This site on a bacterial SMI1/KNR4 family protein mixes an aromatic patch with acidic side chains and polar loops. A binder must cover the rings while leaving nearby charges and hydrogen-bonding groups with partners or access to water.

Target sequence: MDTQLIKQITEMLNKLPNSICRINNSIDEGWIAAGESEFNLKLPEYYRWFIKNYDSITLWGELIKTVFPPEYRDDADQDIFYTYNWNINYNKDNHDKLFFLEVNDIGFFYFKVINNKANEEVYCFDLSTGNHDLYAENFLDFLKIEIPKIYSNYL

Starting binder, a 75-residue minibinder: SILDRLEAVLGPGGVRAANGRVQIRWYDPVRRKRRSVLFRSNDAEAVELLARNFADSFSPEALALIYAYRDELRQ

Structure prediction before any mutation:
């Protein structure tokens, strides 16, 4: 992983109040491993790094999806594995997409899943145009784009 | 309890407390979707963040109970 990118993002996130983003107080690394094993899926490494270090972050009035313990994952839209499983079983046109942020009436952001691995690149689906576009090289680059747009007053 | 009262407002299965965690599940009428959050049972800040981040999706009664629960945890 790019050490300079991690340093830049850490400095940026540390400027945000806890109401927007706080250091991880909830998530157990074992929950990530359990979800990866249950669904035969490797999460992107930069996204994995983020959820190990921070509870979540609010972007555009929505929470970035995170990981719940297996016993709480049923019917849990904030669990990224529940969301992936929903796509496989009930949203099959998107079976190869791991959604991590839905922005109401705007669109959603996702990782592509290829050979049981979620790729690092971030894609955006725009509801108004129906277009899917490459948005960022990885999850931390995605944050580096989005945070200044929303929270420039804290930076 | 405050959580029992909150579940009564949110509906069956709206509050699950076990294993040192609390899960809140509710229907967001603004966005027309089911929502879920999970936090440590002693985490008053997470309860406050729930209220602040999703204020528009809770009834006034539910929101008041969420703040009352935060206050209970702070004691």

Every structure and binding effect described here is computed, not measured. Each variant is compared with the working design, the best so far. Mutations are always in the binder, and the residues they touch belong to the target.

## Variant 1: R21->Y and F54->Q

R21, on the binder's second strand, packs against target W31 and Y72 and hydrogen-bonds to the S26 backbone. F54, on its second helix, rests on target L63.

The modelled interface improves, and this becomes the working design. Y21 keeps the arginine's contacts and adds a backbone hydrogen bond to Y72, while Q54 only grazes G61. A ring plausibly suits the aromatic patch, though either mutation could be responsible.

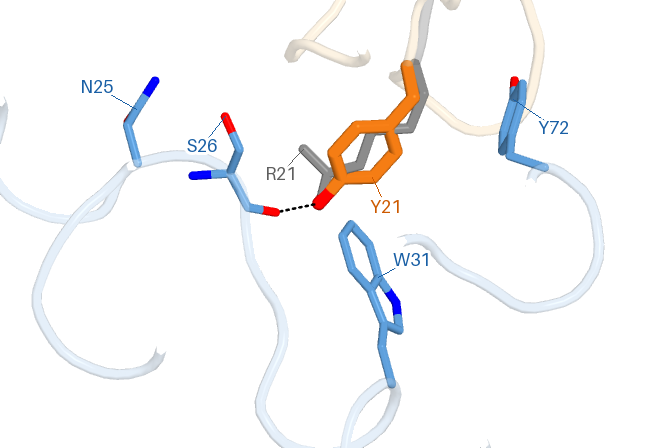
R21->Y beside target S26, W31 and Y72, with the old side chain gray, the new one orange and target residues blue. These views use one predicted model apiece and draw its polar contacts as dashes; the text goes by what most predictions agree on, which may be fewer bonds.

## Variant 2: R16->K and N53->Q

R16, on the first strand, packs on target Y72 and forms a salt bridge with D74. Helix residue N53 hydrogen-bonds to the target's S19 backbone.

The result is a poorer predicted binder and is dropped. Q53 additionally reaches T58, but K16 and binder R25 both lack their bridges to D74, which may outweigh that gain.

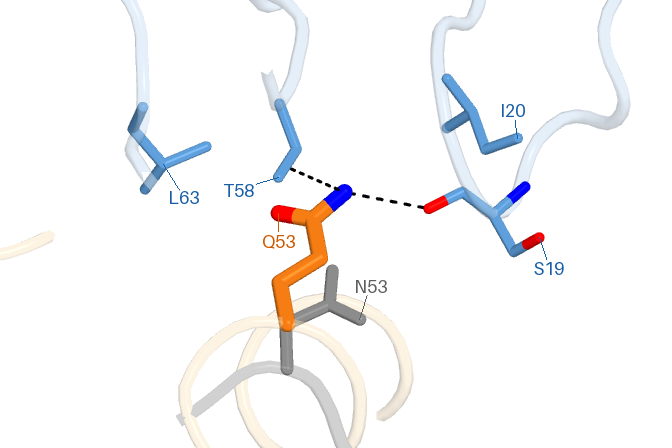
N53->Q near target S19 and T58.

## Variant 3: L49->A and N53->Q

Both helix residues touch target S19, L49 by packing and N53 through a hydrogen bond.

This pair improves the modelled interface and is kept. A49 still packs on S19, while Q53 hydrogen-bonds to it and lies against T58. The glutamine's different fate here suggests that its companion mutation matters.

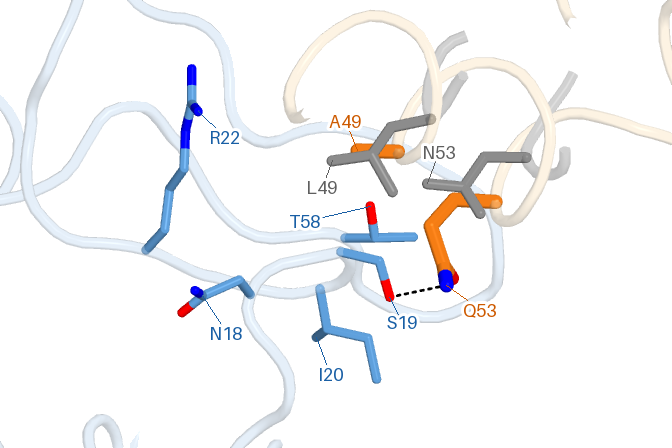
L49->A and N53->Q around target S19 and T58.

## Variant 4: R34->W and Q54->F

R34, on the third strand, pairs with target D75. Q54 brushes target T58, G61 and L63.

The modelled interface deteriorates, so neither stays. F54 packs on L63, but W34 merely skims D77, and binder R31 and K33 lose their bridges to target E62 and E102. Disturbed charge pairing is a possible cause.

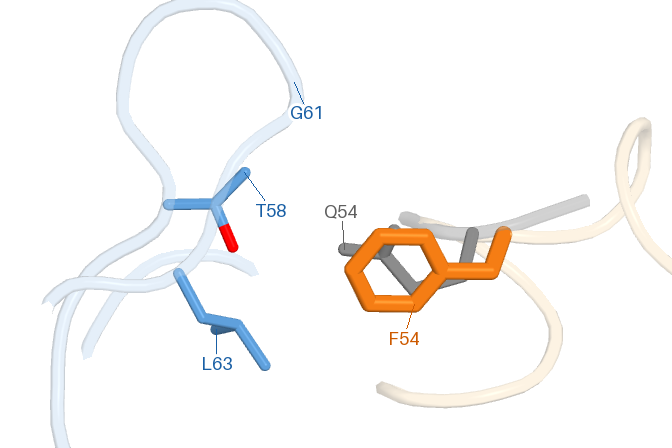
Q54->F near target T58, G61 and L63.

## Variant 5: Q23->M and R52->E

Q23, on the second strand, packs on target Y72 and hydrogen-bonds to its backbone. Helix residue R52 hardly reaches target S19.

A better predicted binder results and becomes the working design. M23 lies against F68, Y72 and D75, and E52 hydrogen-bonds to S19. Binder N19 also gains a hydrogen bond to target E71. Flexible, nonpolar methionine probably fits the rings well, although E52 may share the credit.

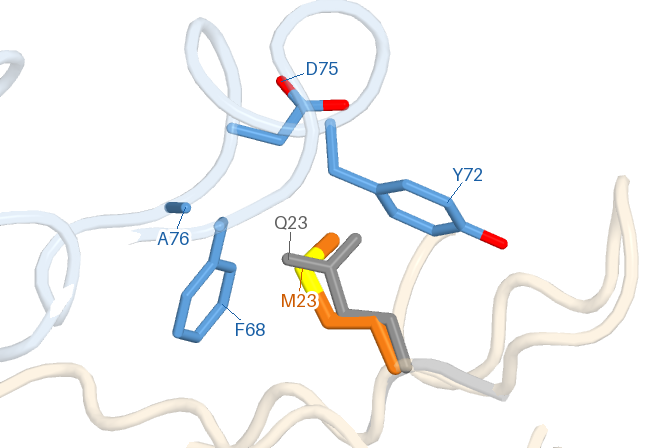
Q23->M among target F68, Y72 and D75.

## Variant 6: A46->V and E52->Y

In the helix, A46 just brushes target R22, and E52 hydrogen-bonds to target S19.

The modelled interface deteriorates sharply, and both are discarded. V46 packs on R22, but Y52 gives up the hydrogen bond, and binder E45 loses hold of target N18. The extra bulk may unseat the helix from this polar loop.

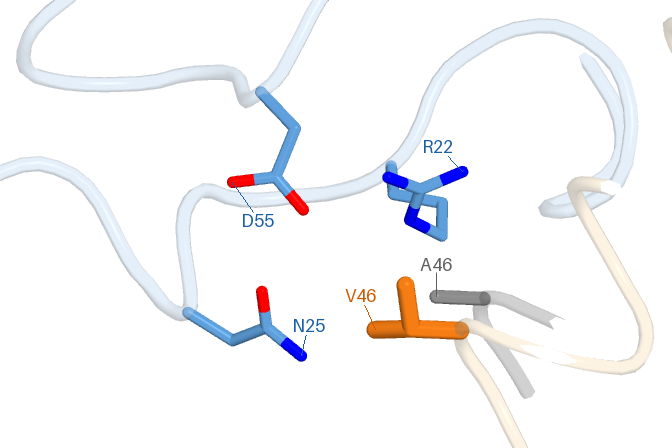
A46->V beside target R22.

## Variant 7: R34->I and D43->N

R34 now only skims target D77. Loop residue D43 forms a salt bridge with target R22 and a hydrogen bond with N25.

This poorer predicted binder is set aside. I34 remains peripheral, while N43 keeps neither interaction, and binder E45 again lets go of target N18. Removing the charge opposite R22 is the likelier cause.

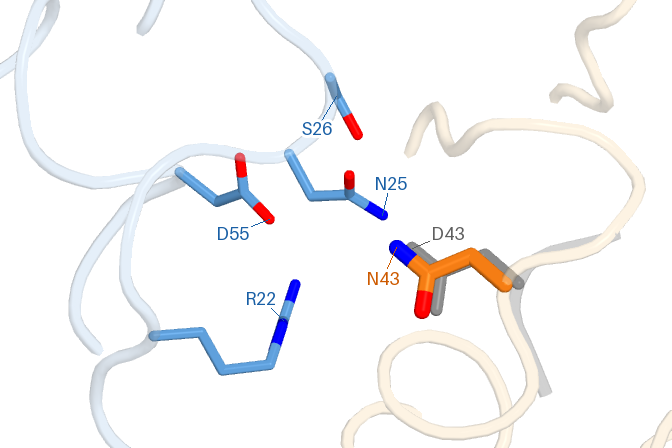
D43->N near target R22 and N25.

## Variant 8: R25->E and R34->K

R25, on the second strand, bridges to target D75, while R34 has little contact with D77.

The modelled interface is about as good as before, and the working design stands. E25 puts a negative charge beside D75, but K34 takes over the bridge, perhaps compensating.

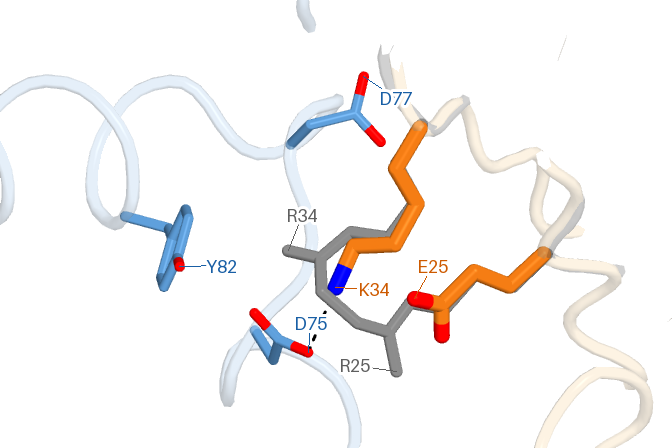
R25->E and R34->K near target D75 and D77.

## Variant 9: R31->V and K33->L

Loop residue R31 bridges to target E62 and packs on G61 and N104. K33, on the third strand, bridges to target E62 and E102.

The variant is a far poorer predicted binder and is rejected. V31 retains only N104, and L33 scarcely meets E102. Nonpolar side chains cannot balance these acids, which probably explains the loss, even with binder R35 stepping in at E62.

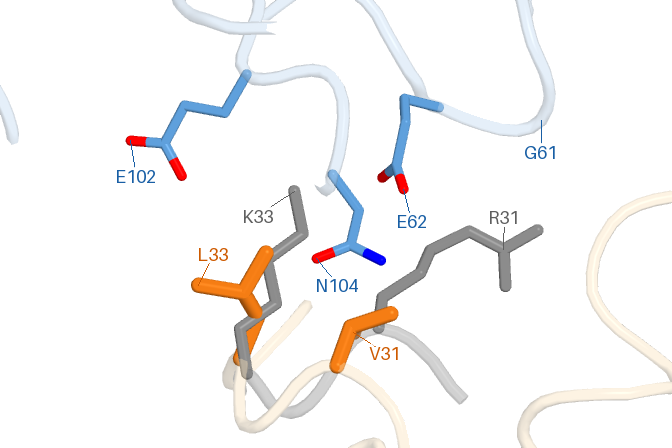
R31->V and K33->L facing target E62, E102 and N104.

## Variant 10: E45->P and Q54->W

Helix residue E45 hydrogen-bonds to target N18 and pairs with R22. Q54 sits lightly by target T58, G61 and L63.

Here the modelled interface deteriorates badly, so neither is kept. W54 packs on L63, but P45 loses the polar contacts, and binder R31 leaves target E62. Proline, lacking a backbone NH, may also distort the helix.

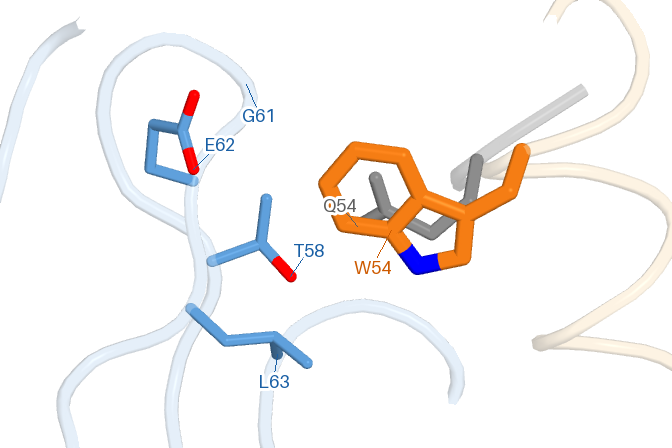
Q54->W near target G61, E62 and L63.

## Variant 11: Y21->A and R25->Q

Y21 spans target S26, W31 and Y72, and R25 pairs with target D75.

A much poorer predicted binder emerges and is dropped. A21 holds only Y72, and Q25 hardly touches D75. Losing the ring probably matters most, since position 25 tolerated glutamate, albeit with K34 supplying a replacement bridge.

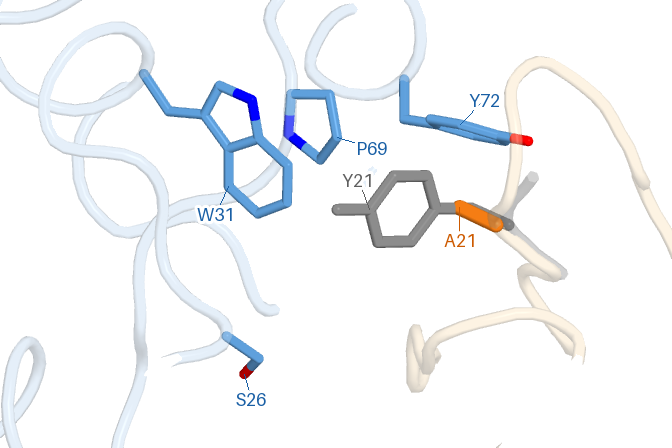
Y21->A beside target S26, W31 and Y72.

## Variant 12: S36->M and R40->H

On the third strand, S36 and R40 hydrogen-bond to the backbone of target Q78 and N25, respectively.

The modelled interface deteriorates, and the pair is discarded. M36 packs on F68, A76 and Q78, and H40 on S26, but both hydrogen bonds vanish and binder L38 leaves target W31. The new packing apparently fails to repay those losses.

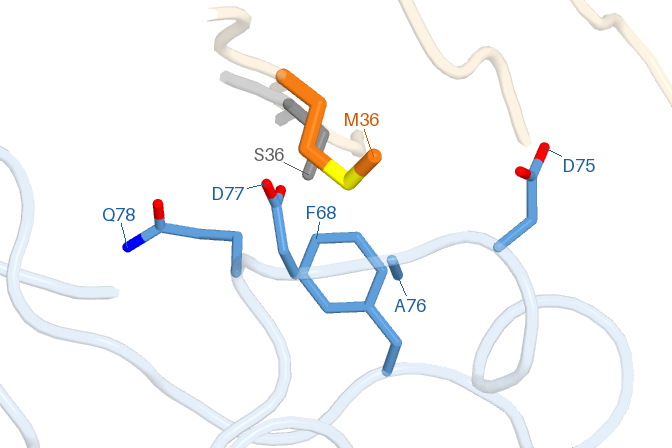
S36->M near target F68, A76 and Q78.

## Variant 13: A17->R and R32->L

A17, on the first strand, grazes target Y72. R32, on the third, bridges to target D105.

Predicted binding is essentially unchanged, and the working design stays. R17 remains marginal and L32 has no stable contact, suggesting that the D105 bridge is dispensable.

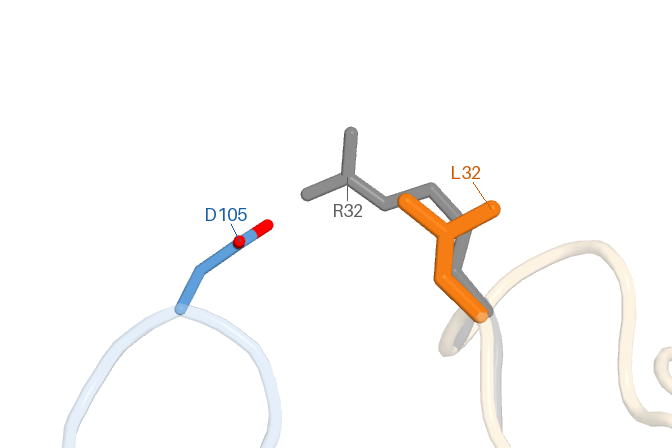
R32->L near target D105.

## Variant 14: R34->Y and S36->T

R34 brushes target D77, and S36 hydrogen-bonds to the target's Q78 backbone.

The modelled interface holds level, and neither is adopted. Y34 stays peripheral. T36 keeps the Q78 bond, hydrogen-bonds to D77 and packs on F68, so the contacts do not explain the lack of gain.

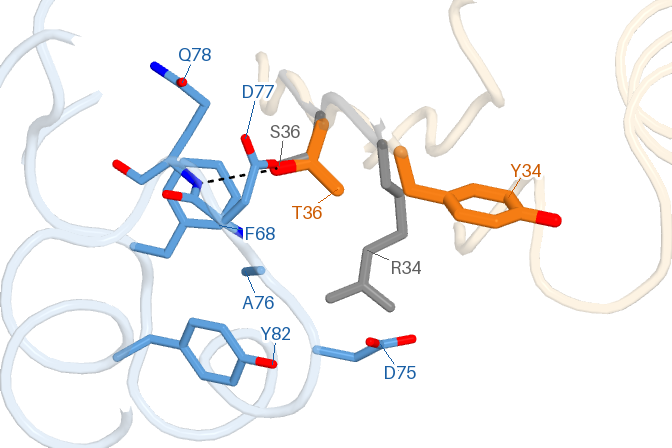
R34->Y and S36->T near target F68, D77 and Q78.

## Variant 15: N19->D and Q53->V

Binder loop residue N19 hydrogen-bonds to target E71, and Q53 to target S19.

This is neither a better nor a poorer predicted binder, so the working design remains. D19 sets like charge beside E71, while V53 packs on S19, I20 and T58. The effects may cancel, or both may be small.

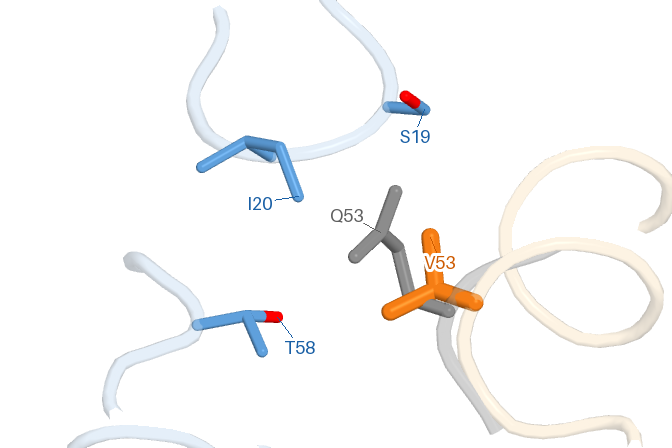
Q53->V against target S19, I20 and T58.

## Variant 16: R16->K and Q54->F

R16 packs on target Y72 and hydrogen-bonds to the E71 backbone. Q54 lightly touches target T58, G61 and L63.

The modelled interface deteriorates, and both are dropped. K16 keeps only the packing, and F54 settles on L63. As with each aromatic replacement of Q54, binder R31 loses target E62, hinting that a ring here disturbs that loop.

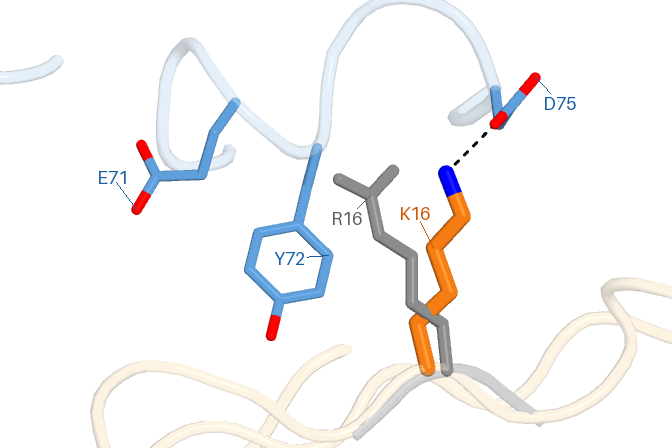
R16->K beside target E71 and Y72.

## Variant 17: R25->K and R31->E

R25 pairs with target D75. R31 pairs with target E62 and packs on G61 and N104.

The outcome is a poorer predicted binder, which is not kept. K25 preserves its bridge, whereas E31 hydrogen-bonds to N104 but faces E62 with like charge. That repulsion is the likelier culprit.

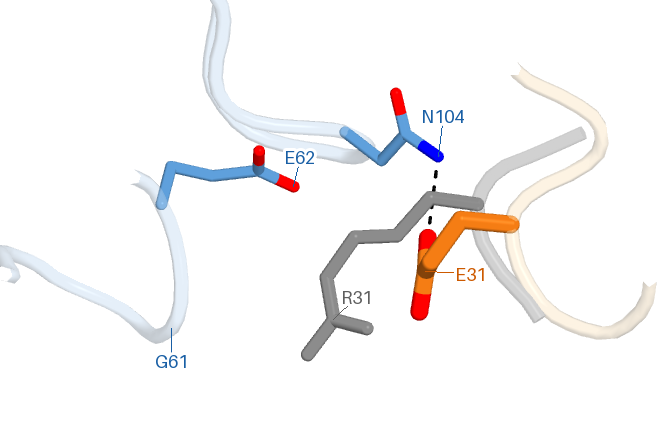
R31->E near target E62 and N104.

## What this target wants

The best design is variant 5, a far better predicted binder than the start, with a confidently modelled interface. It carries R21->Y, Q23->M, L49->A, R52->E, N53->Q and F54->Q.

Final sequence: SILDRLEAVLGPGGVRAANGYVMIRWYDPVRRKRRSVLFRSNDAEAVEALAEQQADSFSPEALALIYAYRDELRQ

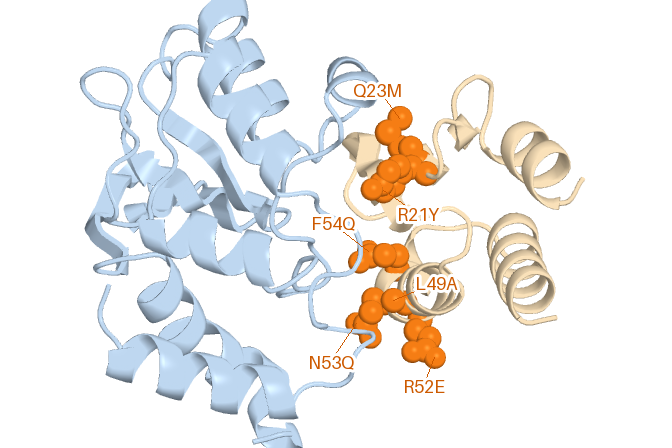
The final complex, with the target pale blue, the binder pale orange and side chains that differ from the start as orange spheres.

Because mutations came in pairs, individual preferences are inferences. The predictions favor an aromatic residue at binder position 21 and nonpolar ones at 23 and 38, covering target W31, F68 and Y72. They favor positive charges at binder 31 and 33 facing target E62 and E102, and acids at 43 and 45 facing target R22. Near target S19, they favor small A49 with polar E52 and Q53, although valine at 53 appears tolerated. Binder R16, R40 and a small hydroxyl side chain at 36 are worth keeping for their hydrogen bonds to the target backbone, while 17, 32 and 34 look permissive.

The predictions argue against aromatic residues at binder 54, added bulk at 46 and 52 together, proline at 45, shrinking Y21, and removing the charges that face target R22, E62 and E102.